# A helical minibinder against a DUF4180 domain-containing protein

The target was a DUF4180 domain-containing protein from the Terrabacteria group: MSDTLTTIQSVQFLVLTPDGEKLKNERDFLDLIGEAMSQGVEWIIVPVERLEDDFFQLKTGLAGHVIQKFVTYRLRLVVLGDISRHVAESRALKAFVYETNHGIQVWFLTALQELDGRLKLMYQRGLLS

The starting design was a minibinder of 65 residues: SEAEREDKQHLEETQELFRRMERILRAVENNPDPQELIDFLRALLAVLRRIIREISERMRRRAQQ

In silico complex, binder last:
């Protein structure tokens, strides 16, 4: 079993395992979106280990295409793991991560404990149904 | 209705993401940065604007029923 449905703060997540095949292109993400939709899940957690370095290189366009699809299908993305290596190499990525982390559509988090805290704050602010 | 609430939430969230990406673009354009970030942001903003327009039109049509 590679992917798991998990509930955190009354929100259901599709959680990818770190040891699965990498998501290399837009098609791989569309397949993932399809799985989430078939299970009625609006949140997907993708471990950093499942992402190629080119996801974090904004010039490739991959992150933008992925975000486009998640917004279109009303899904939210959590990238889970240490991305400090990528952020250290790119001021553009650092700015991008900062802004997305201050929103609610895409989060780059280090640990599930951060996710738990953010969901509690969203609930307190009436942003969770 | 539930569809109306879901559209409103989706619109507001997409508008917020649009505003955040636009803030980055304006900062970059005022202070030289790699062209790749500019191209990335412009492409993403164009898509978000289209999605916002589509949601707004759906909500308007529903309100006219």
């Amino acid at each position: 079993m590679s992917d798991t449905l998990t509930t955190i703060q009354s929100v259901q997540f599709l959680v990818l395992t770190p040891d699965g095949e990498k998501l290399k292109n837009e098609r791989d993400f569309l397949d993932l979106i399809g799985e989430a939709m078939s299970q009625g899940v609006e949140w997907i957690i993708v471990p950093v280990e499942r992402l190629e370095d080119d996801f974090f290189q904004l010039k490739t366009g991959l992150a933008g295409h992925v975000i486009q699809k998640f917004v279109t299908y009303r899904l939210r993305l959590v990238v889970l793991g240490d991305i400090s290596r990528h952020v250290a190499e790119s001021r553009a990525l650092k700015a991008f991560v900062y802004e997305t982390n201050h929103g609610i559509q895409v989060w780059f988090l280090t640990a599930l404990q951060e996710l738990d805290g953010r969901l509690k704050l969203m609930y307190q602010r009436g942003l969770l149904s | 209705s539930e569809a109306e609430r879901e559209d409103k939430q989706h619109l507001e969230e997409t508008q917020e993401l649009f505003r955040r990406m636009e803030r980055i673009l304006r900062a970059v354009e005022n202070n030289p940065d790699p062209q790749e970030l500019i191209d990335f942001l412009r492409a993403l903003l164009a898509v978000l604007r289209r999605i916002i327009r589509e949601i707004s039109e759906r909500m308007r049509r529903r309100a006219q029923q």

The site lay mainly along two helical stretches of the target. Its middle was largely nonpolar, formed by Leu58, Gly64, Ile67, Val71, Ala92, Ala95 and Phe96. Around them stood charged residues, including Glu42, Lys59, Arg74, Arg76, Arg91 and Glu99.

All structures and outcomes here were computed, and none was measured. Each round made one or two changes to the baseline, the best design up to that point. Changes were always in the binder, which at the start had no reliably predicted position on the target.

## The first helix and the loop beyond it

Round 1 changed Leu17 to Phe and Arg20 to Ile, and the pair came out behind in the prediction. The first helix gained an aromatic ring and lost a positive charge. Neither design could be placed with confidence, so no contacts explained the result.

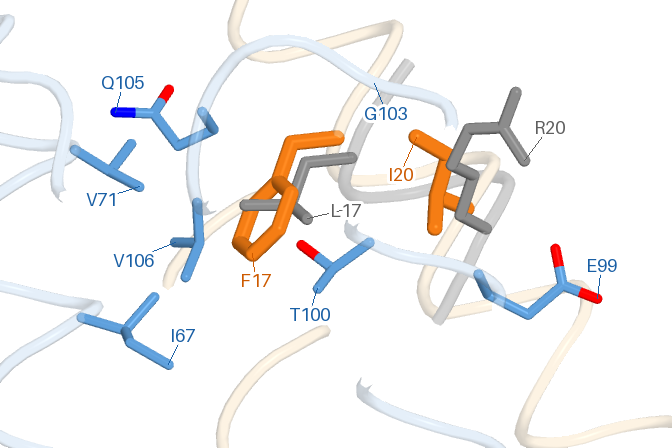
Leu17 to Phe and Arg20 to Ile, with old side chains in gray, new ones in orange, and target residues including Val71, Glu99 and Gln105 in blue. In every panel, a dashed line is a polar contact in that particular model; some don't hold up in repeat predictions, and the text doesn't count them.

In round 2, Glu6 to Gln came out about level with the baseline. Replacing the acid with a neutral amide left the binder's placement uncertain, and the change was not kept.

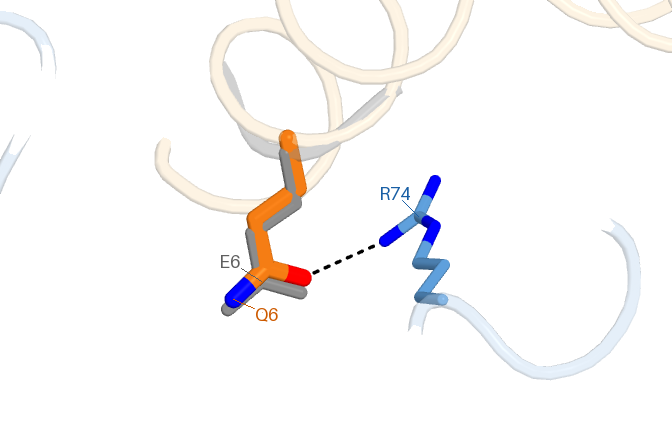
Glu6 to Gln, shown with the target's Arg74.

Round 3 combined Arg20 to His with Met21 to Arg, and the prediction put it behind. In effect, a positive charge moved one position along the helix and displaced a nonpolar side chain. There was still no dependable complex to interpret.

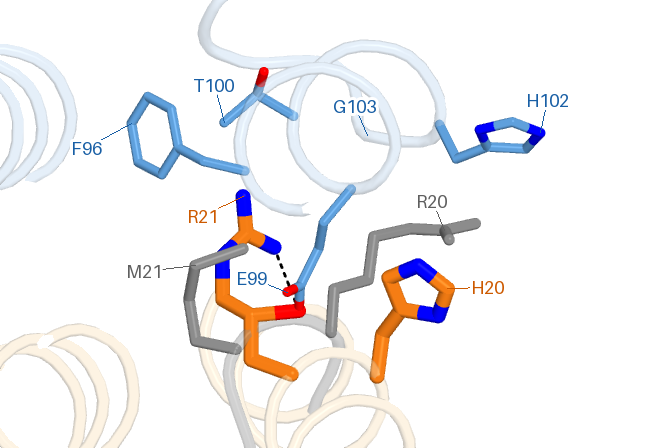
Arg20 to His and Met21 to Arg, with the target's Phe96, Glu99 and His102.

Glu6 to Arg and Asp33 to Glu, in round 4, came out far ahead in the prediction. The binder now had a defined position. Its Arg6 formed a salt bridge with the target's Glu42, although it also lay near the like charge of Arg74. In the binder's loop, Glu33, one carbon longer than Asp, paired with the target's Arg91. Either charge pair could have helped, and both changes entered the baseline.

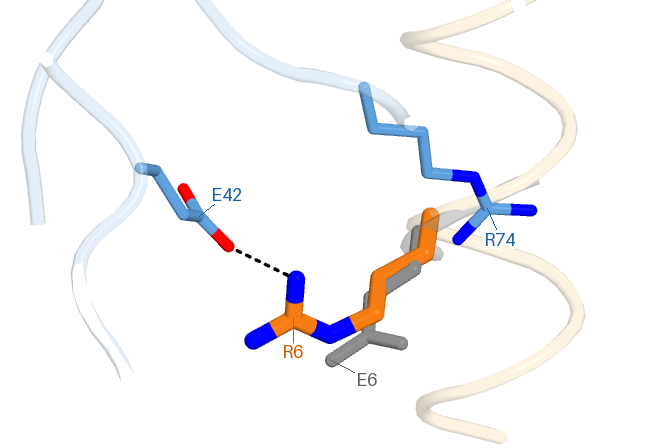
Glu6 to Arg, with the target's Glu42 and Arg74.

## The first helix along the target's Arg74 and Glu99

Round 5 changed Arg6 to Trp and Ile24 to Leu, and came out ahead in the prediction. Trp6 gave up the bridge to Glu42 and rested against the target's Arg74, replacing a like-charge encounter with an aromatic ring, a good partner for arginine. Leu24 kept the contacts of Ile24 with the target's Ala95 and Glu99 but lost Phe96.

Nearby contacts shifted as well. The binder's Gln9 and Glu13 took over polar bonds to Arg74 from Asp7 and His10, Glu13 lost a hydrogen bond to the target's Gln105, and Phe40 reached the target's Ala63. Both changes were carried forward.

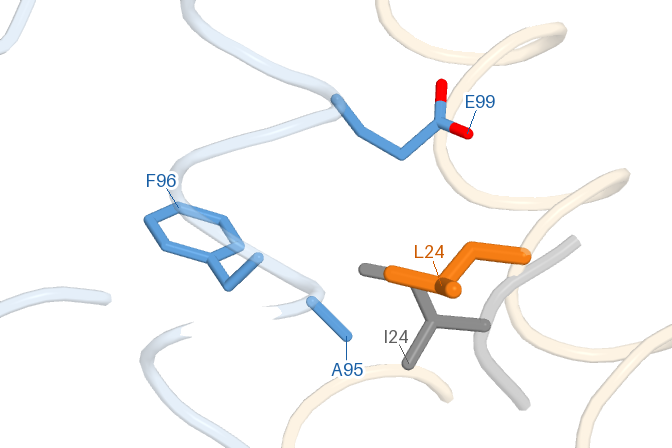
Ile24 to Leu, with the target's Ala95, Phe96 and Glu99.

With Leu17 to Lys and Arg20 to Glu, round 6 came out far behind in the prediction, and the binder could no longer be placed reliably. Leu17 had only grazed the target, whereas Arg20 had formed a salt bridge with the target's Glu99, hydrogen-bonded to the backbone of His102, and lain against His102 and Gly103. An acid facing Glu99 was a likely cause, though Lys17 may have contributed.

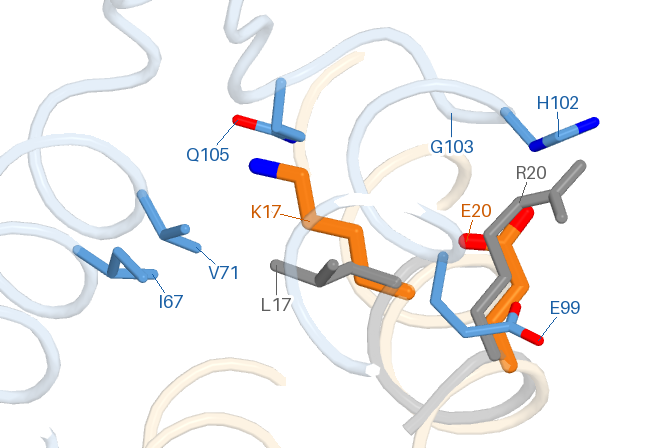
Leu17 to Lys and Arg20 to Glu, laid onto the earlier design's pose, with the target's Val71, Glu99, His102 and Gly103.

Round 7 returned Trp6 to Arg, which came out behind in the prediction. The bridge to the target's Glu42 reappeared, but so did the like charge beside Arg74, and the binder's Gln9 and Glu13 lost their bonds to that arginine. This single change suggested that Trp6 had supplied at least part of the gain in round 5, and the tryptophan stayed.

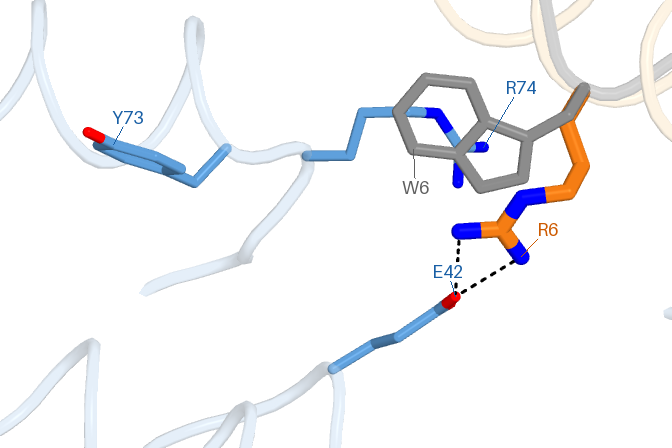
Trp6 to Arg, with the target's Glu42, Tyr73 and Arg74.

## The loop between the helices

In round 8, Pro34 to Asp came out far ahead in the prediction. Proline had made no consistent contact, while the aspartate formed a salt bridge with the target's Arg91. Elsewhere, the binder's Arg20, Glu36 and Leu44 gained packing against the target's Glu99, Ala92 and Ile67, respectively, and Phe40 left Ala63. The charge pair probably helped, and removing proline's backbone constraint may have let both helices settle more closely. Asp34 joined the baseline.

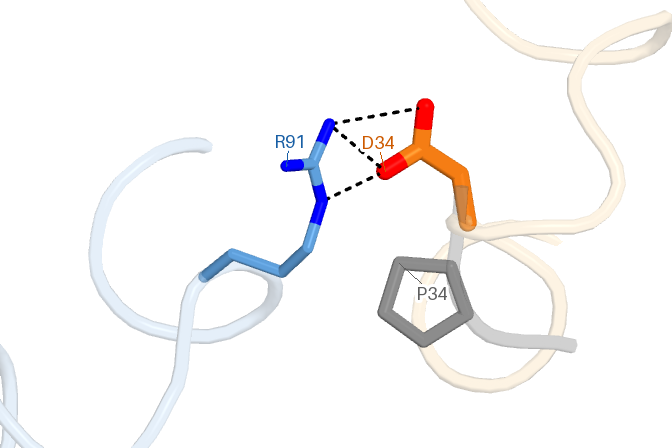
Pro34 to Asp, with the target's Arg91.

## The contact faces of both helices

Round 9 paired Leu44 to Phe with Ile51 to Ser, and the prediction had it about even with the baseline. Leu44 had touched the target's Ile67, and the larger ring also reached Gly64 and Phe96. Ser51 traded nonpolar contact with the target's Val71 for hydrogen bonds to Gln68 and Thr72. The first helix gained hydrogen bonds, while other contacts disappeared, including the bridge from the binder's Arg23 to Glu99. Gains and losses may have cancelled, and neither change was kept.

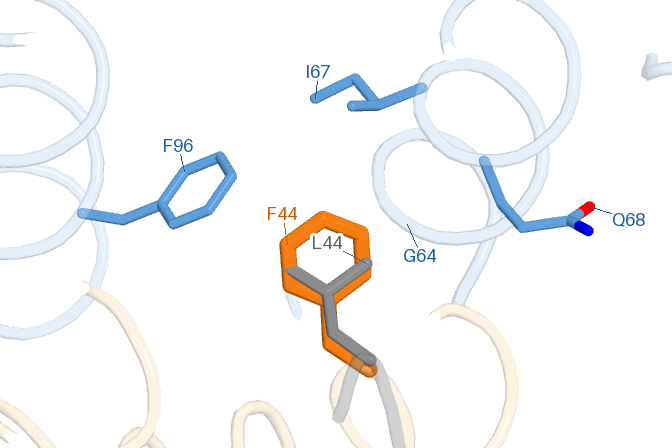
Leu44 to Phe, with the target's Gly64, Ile67, Gln68 and Phe96.

Round 10 tried Trp6 to Arg with Asp34 now present, and it came out about level in the prediction. Arg6 lay against the target's Arg74 despite their shared charge, and Gln9 and Glu13 of the binder again lost their bonds to it. Trp6 remained, but its advantage apparently depended on the rest of the design, perhaps mattering less once Asp34 held the loop.

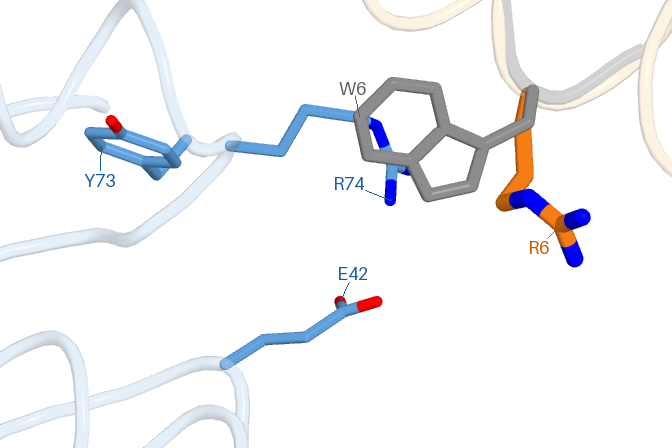
Trp6 to Arg, shown beside the target's Glu42, Tyr73 and Arg74.

Leu17 to Glu and Leu24 to Met left round 11 roughly tied in the prediction. Leu17 had rested on the target's Gln105, whereas Glu17 only brushed that area. Met24 kept contact with the target's Glu99 and added Phe96, while the binder's Met21 lost Glu99. Both positions seemed fairly tolerant, at least in this combination, and the baseline stood.

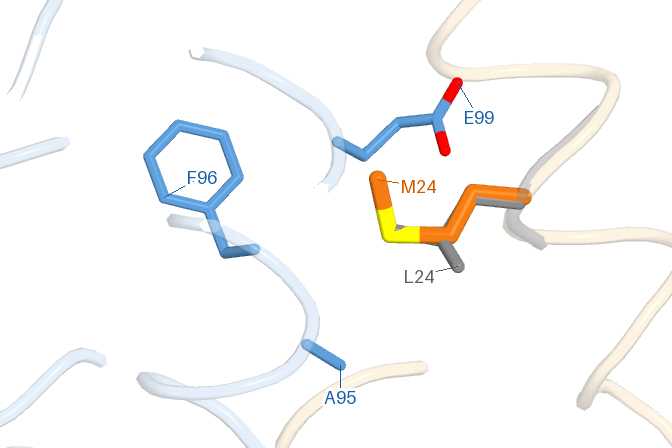
Leu24 to Met, with the target's Ala95, Phe96 and Glu99.

Round 12 changed Glu36 to Trp, early in the second helix, and came out far behind in the prediction. Glu36 had hydrogen-bonded to the backbone of the target's Lys59 while lying against Lys59 and Ala92. Tryptophan kept that packing and added Leu58, but lost the hydrogen bond. The binder's Arg20 and Leu44 also lost packing, and Leu24 shifted from the target's Glu99 to Phe96.

The same hydrogen bond had vanished in round 9 without a net penalty. A likelier explanation was therefore that the bulky ring disturbed the fit, or that a negative charge was useful near Lys59.

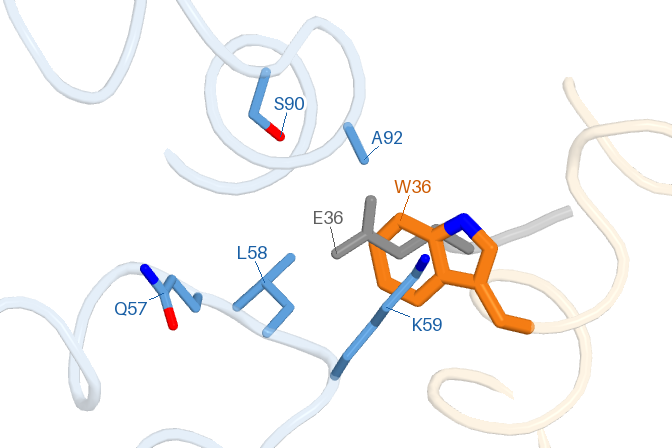
Glu36 to Trp, with the target's Leu58, Lys59 and Ala92.

In round 13, Glu13 to Asp with Leu44 to Arg came out behind in the prediction. The shorter acid preserved the salt bridges to the target's Arg74 and Arg76 and the contact with Ile104. Arg44 left the target's Ile67 and hydrogen-bonded to the backbone of Gly64, while the binder's Gln9 and Glu36 lost hydrogen bonds. A charge in the nonpolar middle of the site seemed the more probable cost, although the changes were not separated.

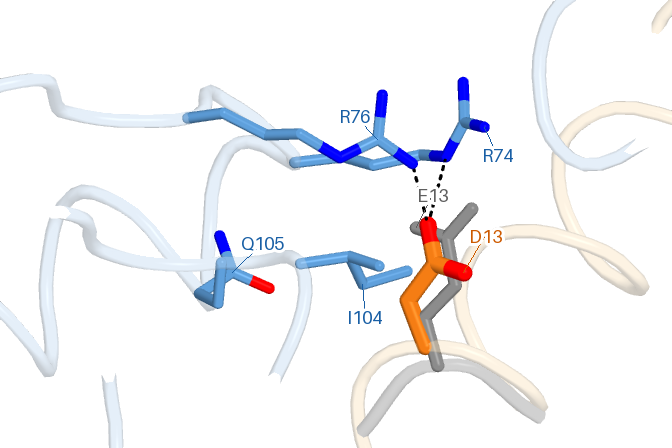
Glu13 to Asp, with the target's Arg74, Arg76 and Ile104.

## The target's Val71 and the charged rim

Round 14 changed His10 to Glu and Ile51 to Arg, and the prediction placed it far behind. His10 had hydrogen-bonded to the backbone of the target's Val71, and Ile51 had packed against the same residue. Both contacts were lost, with Arg51 scarcely reaching Thr72. Glu10 gained a salt bridge to the target's Arg74, but the binder's Glu13 lost its own, and Leu44 came away from Ile67. Loosening the fit around Val71 plausibly outweighed the new charge pair.

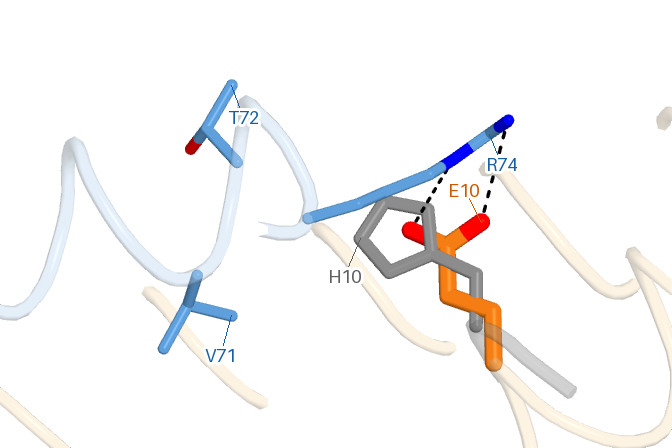
His10 to Glu, with the target's Val71, Thr72 and Arg74.

Glu13 to Asn, in round 15, came out about level in the prediction and was not kept. Asn13 still lay against the target's Ile104 but could not form the salt bridges to Arg74 and Arg76. Those bridges apparently added little, as often happens when water competes for charged groups.

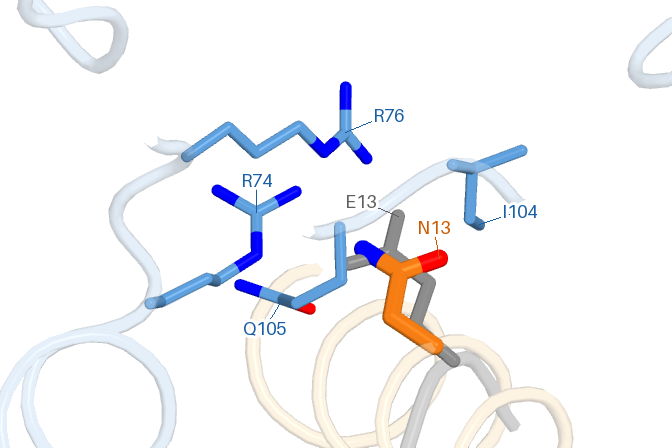
Glu13 to Asn, with the target's Arg74, Arg76 and Ile104.

Round 16 combined His10 to Glu with Arg20 to Val and came out far behind in the prediction, with no trustworthy placement of the binder. Short, nonpolar valine could not reproduce arginine's bonds to the target's Glu99 and His102. Glu10 had also been part of a large setback in round 14, so the loss could not be assigned to either change alone.

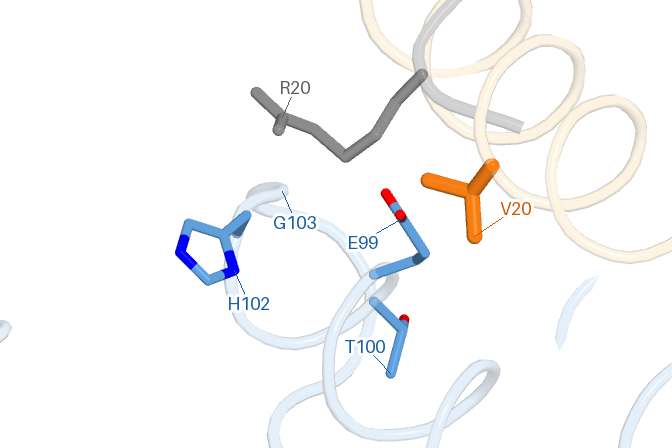
Arg20 to Val, with the target's Glu99, His102 and Gly103.

## The whole interface

The best design was the baseline set in round 8, which came out far ahead of the start in the prediction and had a confidently modelled interface. It carried Trp6, Leu24, Glu33 and Asp34: SEAERWDKQHLEETQELFRRMERLLRAVENNPEDQELIDFLRALLAVLRRIIREISERMRRRAQQ

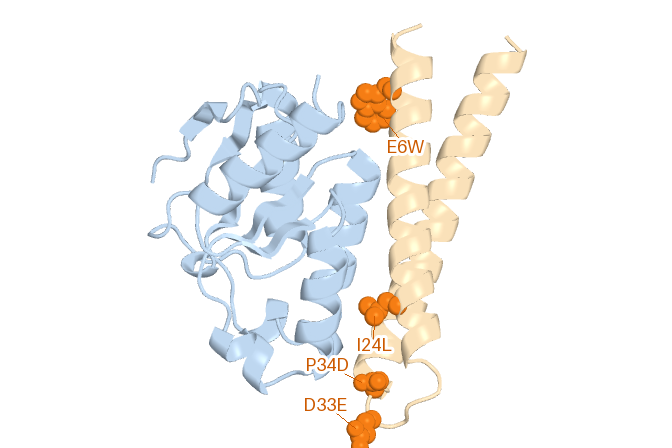
The final complex, with the target in pale blue, the binder in pale orange, and side chains that differ from the start as orange spheres.

The predictions favored an acidic binder loop facing the target's Arg91, with Asp34 the clearest single gain. They also strongly preferred Glu to Trp at binder position 36, beside the target's Lys59. On the first helix, they favored Arg20 reaching the target's Glu99 and His102, and His10 bonding to the backbone of Val71. Every variant that replaced either came out behind, though always alongside another change. At position 6, tryptophan against the target's Arg74 matched or beat arginine.

Across the middle, the favored design set nonpolar side chains, including Met21, Leu37, Phe40, Leu44, Leu48 and Ile51, against the target's helices. Positions 13, 17 and 24 allowed some variation, as did Phe44 together with Ser51. The predictions argued against a bulky ring at 36 and, on the evidence of paired changes, against losing Arg20, placing an acid at 10, or putting arginine at 44 or 51.